The target was bacterial holo-[acyl-carrier-protein] synthase: MIGCDIIVCSRIEKIYKKHKMLFLDKFLSKQEQSYIKNTNTLAGFWAIKEAASKALGVGISKECSFFDIIISKDNKNAPHISFSQKVMQEFNIKSASVSVAHDGGFAIAVVAIETKQG

The starting design was a 65-residue minibinder: PSYSSLSKKKQKKVKKIQKKELKEFEKDIKELMGEDGDNGELSEEEKEAFKKVLLPEVVEAVAAQ

In silico complex, binder last:
Amino acid sequence: MIGCDIIVCSRIEKIYKKHKMLFLDKFLSKQEQSYIKNTNTLAGFWAIKEAASKALGVGISKECSFFDIIISKDNKNAPHISFSQKVMQEFNIKSASVSVAHDGGFAIAVVAIETKQG
Amino acid sequence: PSYSSLSKKKQKKVKKIQKKELKEFEKDIKELMGEDGDNGELSEEEKEAFKKVLLPEVVEAVAAQ
């Protein structure tokens, strides 16, 4: 299963400047917030969570909230995703991969999800 | 100062400001999410968390009036 999302980084920046921590708290855990170095990274994380929810076919919804999608970084600062136990079981998830790019004022994320039965 | 130490008039003003900020936040989230799922409406749990985070700043501003 594959999902993608593209976002204008300046839209994220404007909303972050207006709402600050309230915006971060809407879609990021405290651990995930610790990875945010600038608004481009923030836009990338939004795109990742949107792309993951699209890969599941449900979008951000009661079936898959922002907090059911978990972003981490490895020691090379590369992003990884995992899911809550609820979502892992509901969608029979084996593994997931993510790629993020920034260019021209955009952030784009692509998420690929492997299921145990396919 | 705490919310409970404010006059009734100031408490009402705090509630009005929180409601306005919550509505503005929901509008901005809806614009980001588009039509691909959740419409950006906050659950009652999220609204209470939003108000709790905002409360100290609003109380301080209102108390200074």
């Amino acid at each position: 299963m594959i999902g993608c999302d593209i976002i204008v980084c300046s839209r994220i920046e404007k909303i972050y400047k207006k709402h600050k921590m309230l915006f971060l708290d809407k879609f990021l855990s405290k651990q995930e917030q610790s990875y945010i170095k600038n608004t481009n990274t923030l836009a990338g994380f939004w795109a990742i969570k949107e792309a993951a929810s699209k890969a599941l076919g449900v979008g951000i919804s009661k079936e898959c909230s922002f907090f059911d999608i978990i972003i981490s970084k490895d020691n090379k600062n590369a992003p990884h995703i995992s899911f809550s136990q609820k979502v892992m079981q509901e969608f029979n998830i084996k593994s997931a991969s993510v790629s993020v790019a920034h260019d021209g004022g955009f952030a784009i994320a692509v998420v690929a999800i492997e299921t145990k039965q396919g | 100062p705490s919310y409970s130490s404010l006059s009734k008039k100031k408490q009402k003003k705090v509630k009005k400001i929180q409601k306005k900020e919550l509505k503005e936040f929901e509008k901005d989230i809806k614009e980001l999410m588009g039509e691909d799922g959740d419409n950006g409406e906050l659950s009652e749990e999220e609204k209470e968390a939003f108000k709790k985070v905002l409360l100290p700043e609003v109380v301080e501003a209102v108390a200074a009036q």

The site comprised a largely nonpolar patch on the target (Ile12, Ile15, Leu22, Phe23, Trp46, Ile60 and Phe66), together with Arg11, Lys18, His19, Lys26 and Lys54. The binder met it with two helices and the intervening loop. All structures and changes in binding were computed, not measured. Each mutant was built on and compared with the reference, the best design up to that point.

D28L and L32R were assessed together, and the mutant was predicted to underperform the starting design. Binder Asp28 had formed a salt bridge with target Lys18 and a hydrogen bond with His19, while binder Leu32 had rested against target Arg11, Ile12, Ile15, Phe23 and Trp46. The mutant could not be placed reliably. Losing the polar bonds or putting a charge into the nonpolar patch could each have been responsible.

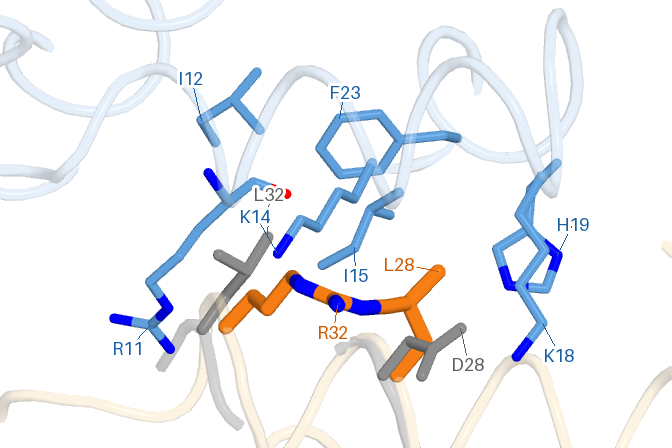
D28L and L32R are overlaid on the reference pose near target Arg11, Ile15, Lys18, His19 and Phe23, with old side chains gray, new ones orange and target residues blue. In every panel, a dashed line is a polar contact in that particular model; only those that persist from model to model count as bonds in the text.

Predicted affinity following A49S and E57D turned out higher, and this mutant became the reference. Neither position, both in the binder's second helix, touched the target consistently before or after, and binder Leu32 lost its contact with target Arg11. The contacts did not explain the gain.

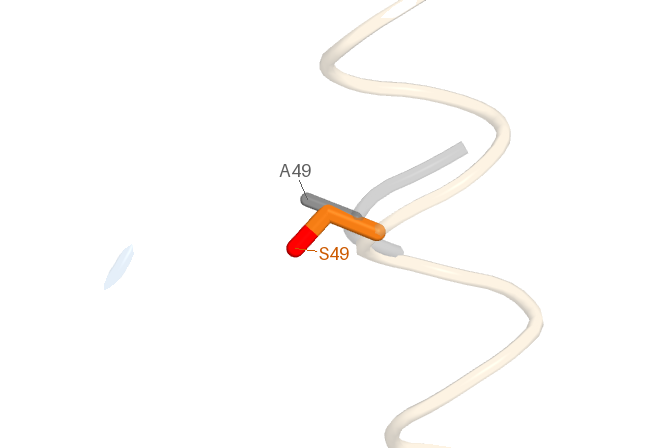
A49S is shown, with no target residue near enough to draw.

With D28H and D36Q in the binder, modelled binding worsened, and no dependable complex emerged. Histidine removed the negative charge that had paired with target Lys18, whereas binder Asp36 had only grazed target Lys54 and Gly59 in the reference. D28H was thus the likelier cause, although the swaps were not separated.

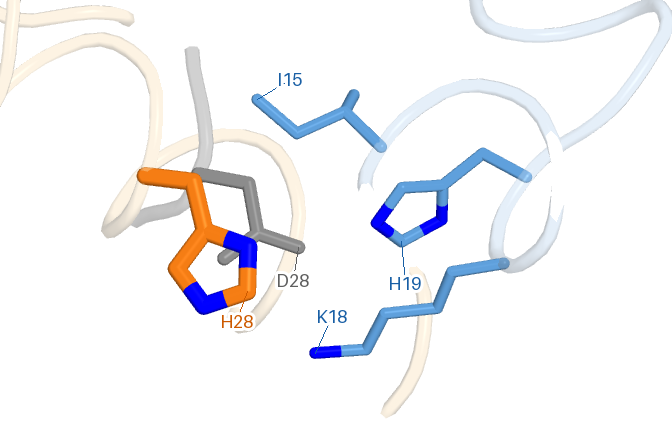
D28H is overlaid on the reference pose beside target Ile15, Lys18 and His19.

Versus the reference, the mutant carrying F25Y and D38A was predicted to be the weaker binder. Binder Phe25 had nestled among target His19, Leu22, Phe23 and Lys26, and Asp38 in the binder loop had shared a backbone hydrogen bond with target Ile60. The mutant's placement was uncertain. The added hydroxyl may have fitted poorly, or alanine may have altered the loop's shape.

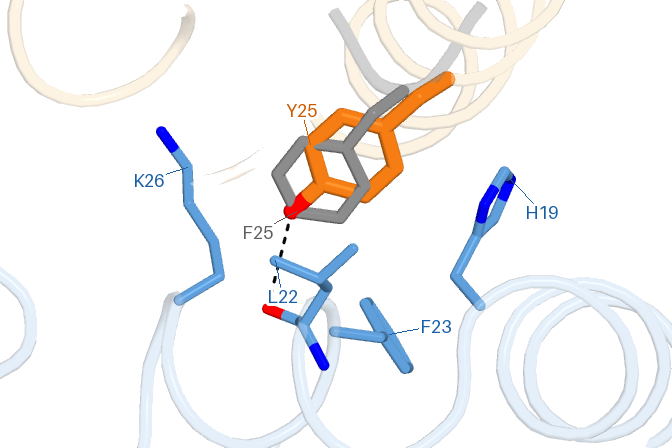
F25Y is shown with target His19, Leu22, Phe23 and Lys26.

For this binder, L32W was computed to hinder binding. The leucine, in the first helix, had fitted among target Ile7, Ile12, Ile15, Phe23 and Trp46, and tryptophan yielded no reliable binding mode. Since both side chains are hydrophobic, the indole ring was probably too bulky for this pocket.

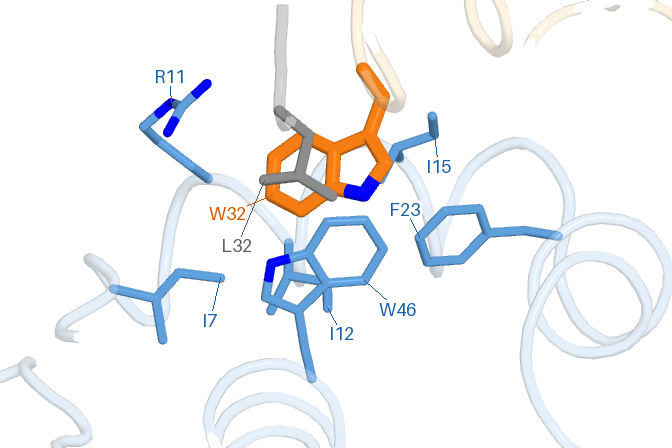
L32W is shown amid target Ile7, Arg11, Ile12, Ile15, Phe23 and Trp46.

When the binder took on I29L, its predicted engagement with the target was greatly enhanced, and the swap was carried forward. Leucine lay against target Phe23 and Lys26, as isoleucine had, and binder Leu54 gained a contact with target Leu22. Moving the side-chain branch away from the backbone may have favored the first helix and let the second settle closer to the target.

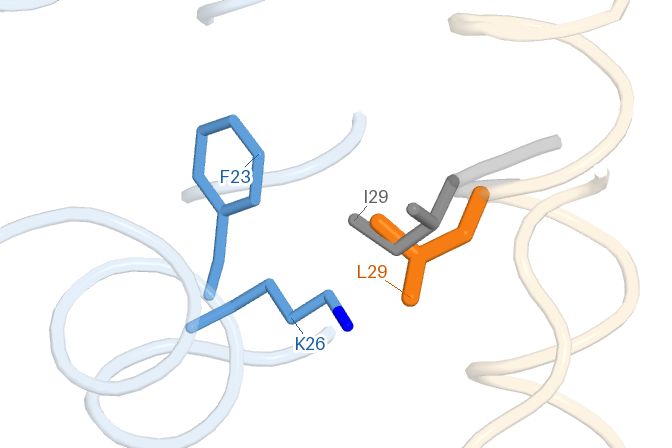
I29L is shown beside target Phe23 and Lys26.

L32E was assessed, and the mutant was predicted to fall short of the new reference. Glutamate formed a salt bridge with target Lys14 and still touched Ile15, but gave up Ile12, Phe23 and Trp46. Binder Met33 exchanged target Phe66 for Ile7, Ile12 and Ile15, and binder Glu31 lost its backbone hydrogen bond to target Arg11. The new ion pair apparently could not replace leucine's nonpolar packing.

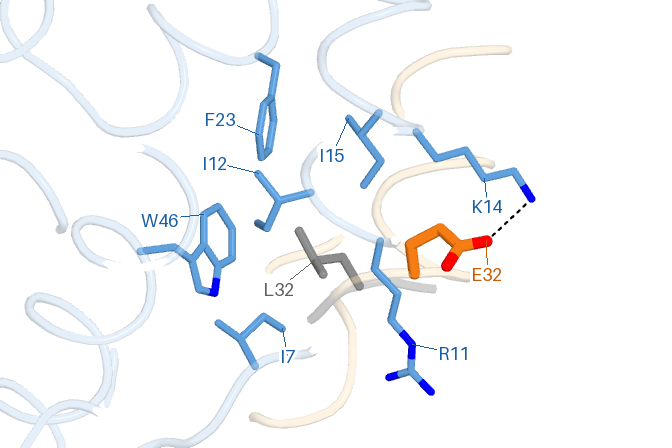
L32E is shown with target residues including Ile12, Lys14, Ile15, Phe23 and Trp46.

Computed affinity following P56E was essentially unchanged, and the swap was not kept. Neither proline nor glutamate at this second-helix position made lasting contact with the target, consistent with the neutral result.

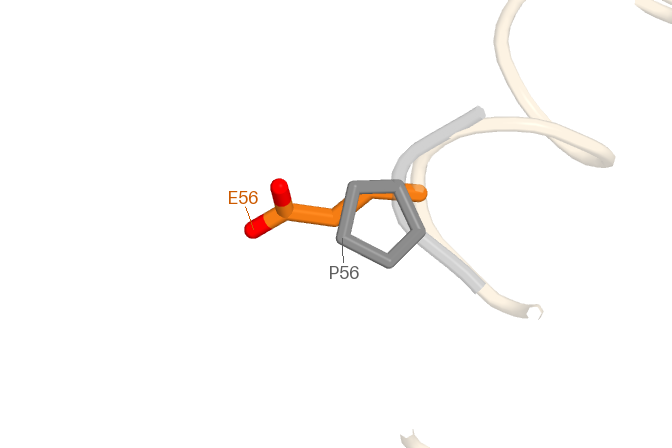
P56E is shown, with no target residue within drawing range.

With D28S in the binder, predicted binding worsened sharply. The aspartate had touched target Ile15 and bonded to Lys18 and His19, and the serine mutant had no well-defined position on the target. Serine is shorter and uncharged, so it could not retain the salt bridge and may not have reached the histidine.

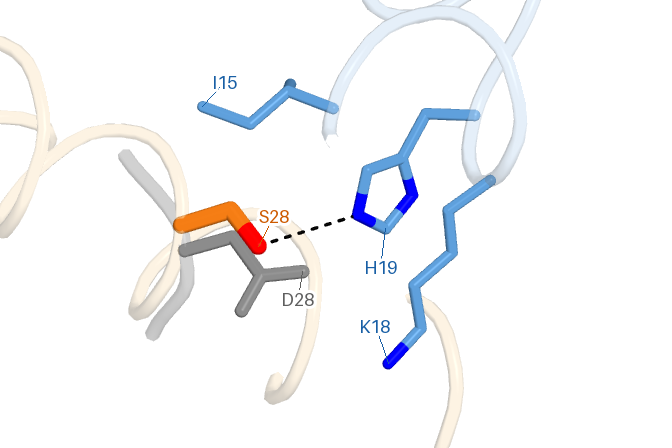
D28S is shown beside target Ile15, Lys18 and His19.

Versus the reference, the mutant combining K51E and P56E was expected to bind about equally well, and it was not adopted. Both second-helix positions lacked stable target contacts before and after, which probably explained why even a charge reversal mattered so little.

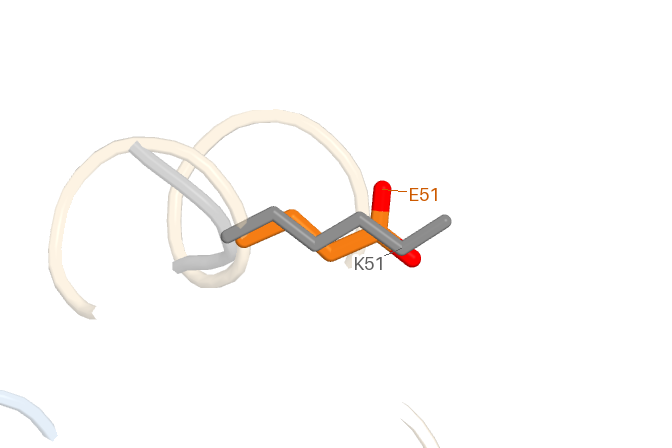
K51E is shown, with no target residue close enough to appear.

Together, D38W and L54H were predicted to hinder binding severely. In the binder loop, Asp38 had only brushed target Ile60 and Ser61, whereas tryptophan leaned on Ile60. Binder His54 kept the contact that leucine had made with target Leu22. These contacts did not account for the loss, although a polar ring against leucine or a bulky residue in the loop may have been costly.

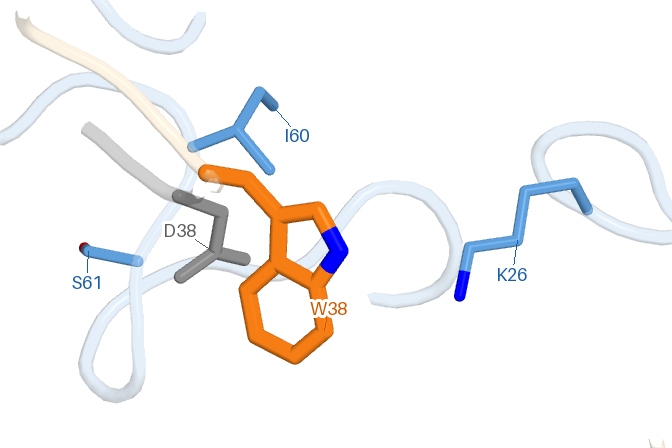
D38W is shown near target Lys26, Ile60 and Ser61.

When the binder took on F25V and M33L, its modelled engagement was badly impaired, and its placement became unreliable. Valine probably could not span the surface that binder Phe25 had covered across target His19, Leu22, Phe23 and Lys26. Leucine may likewise have lacked the reach of binder Met33 toward target Trp46, Ile60 and Phe66. Neither swap could be singled out.

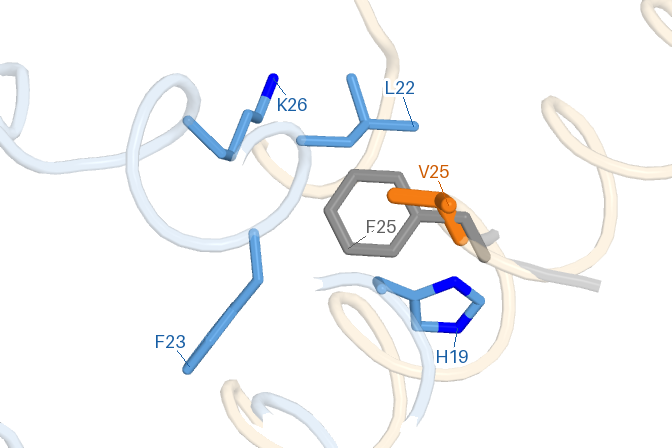
F25V is shown with target His19, Leu22, Phe23 and Lys26.

L54F was assessed, and the mutant was predicted to trail the reference by a wide margin. Binder Leu54 had rested on target Leu22, and phenylalanine gave no trustworthy complex. The position remained nonpolar, so the size or shape of the ring was the likely problem.

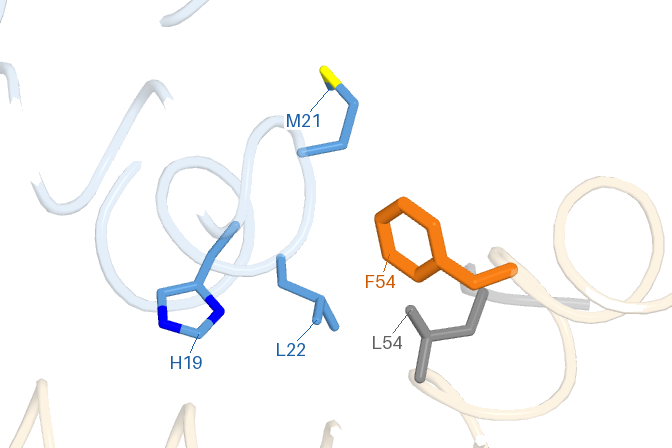
L54F is shown beside target His19, Met21 and Leu22.

Predicted affinity following K30I and N39D came out higher, and both swaps entered the reference. Neither binder position, in the first helix and loop respectively, held a target contact before or after. Elsewhere, binder Glu35 gained a salt bridge with target Arg11, while binder Asp36 came near the like charges of target Asp5 and Glu50. Any benefit was probably indirect and could not be assigned to either swap.

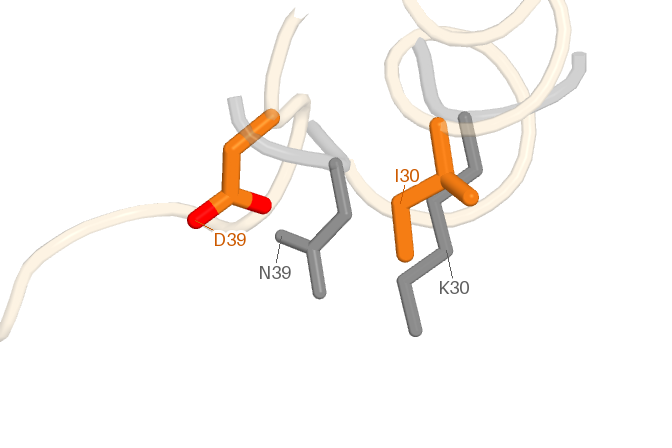
K30I and N39D are shown, with no target residue near enough to draw.

With M33V in the binder, computed binding worsened greatly, and the mutant could not be positioned with confidence. Methionine had extended from the first helix to target Trp46, Ile60 and Phe66. Short, branched valine probably left that space unfilled, an interpretation also compatible with the earlier mutant containing M33L.

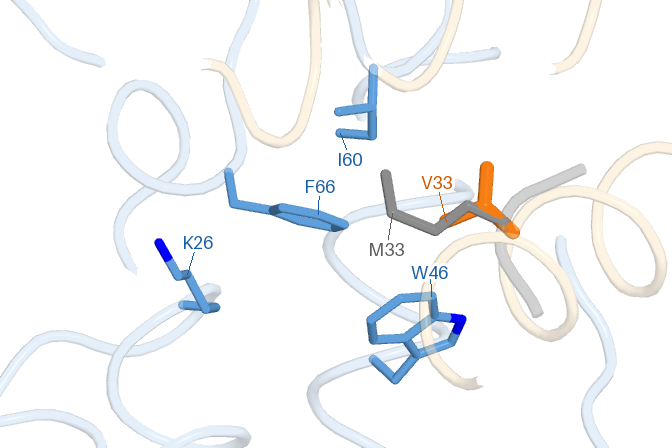
M33V is shown amid target Lys26, Trp46, Ile60 and Phe66.

Versus the reference, the D28N mutant was predicted to be much the weaker binder. Aspartate had bonded to target Lys18 and His19, and asparagine produced no convincing bound arrangement. Because asparagine is similar in size and can still form hydrogen bonds, the result pointed to the negative charge, which every replacement tried at this position had removed.

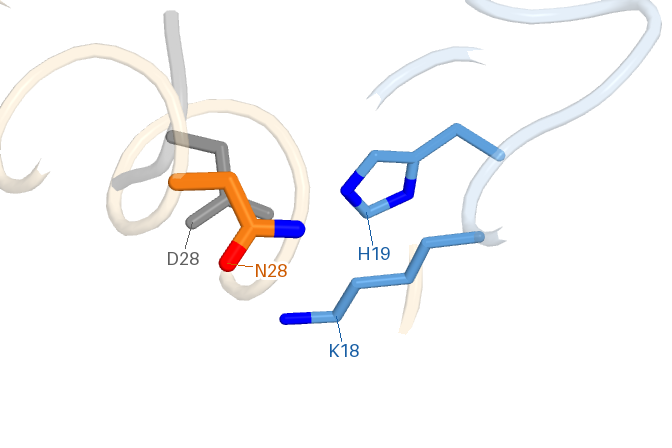
D28N is overlaid on the reference pose beside target Lys18 and His19.

The best design overall carried I29L, K30I, N39D, A49S and E57D. It was predicted to bind far better than the starting design, and its interface was modelled with confidence.

Its sequence was: PSYSSLSKKKQKKVKKIQKKELKEFEKDLIELMGEDGDDGELSEEEKESFKKVLLPDVVEAVAAQ

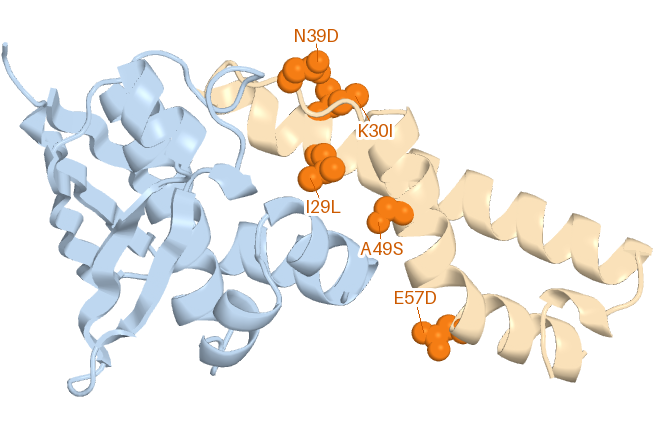
The whole final complex is shown with the target pale blue, the binder pale orange and the side chains that differ from the start as orange spheres.

Overall, the predictions favored a binder whose first helix presented a closely fitted nonpolar face: Phe25 against target His19, Leu22 and Phe23, Leu29 against target Phe23 and Lys26, Leu32 among target Ile12, Ile15, Phe23 and Trp46, and a long, flexible Met33 reaching target Trp46, Ile60 and Phe66. They also favored a negatively charged Asp28 facing target Lys18 and His19, and an aliphatic Leu54 joining binder Phe50 and Val53 around target Leu22. Binder Glu35, Asp36 and Glu46 paired with target Arg11, Lys54 and Lys26, respectively, although none was tested alone. Binder positions 51 and 56 tolerated glutamate. The predictions argued against neutralizing binder Asp28, adding charge or bulk at position 32, shortening Met33 and placing a ring at position 54, and less firmly, from paired swaps only, against replacing Phe25 or Asp38.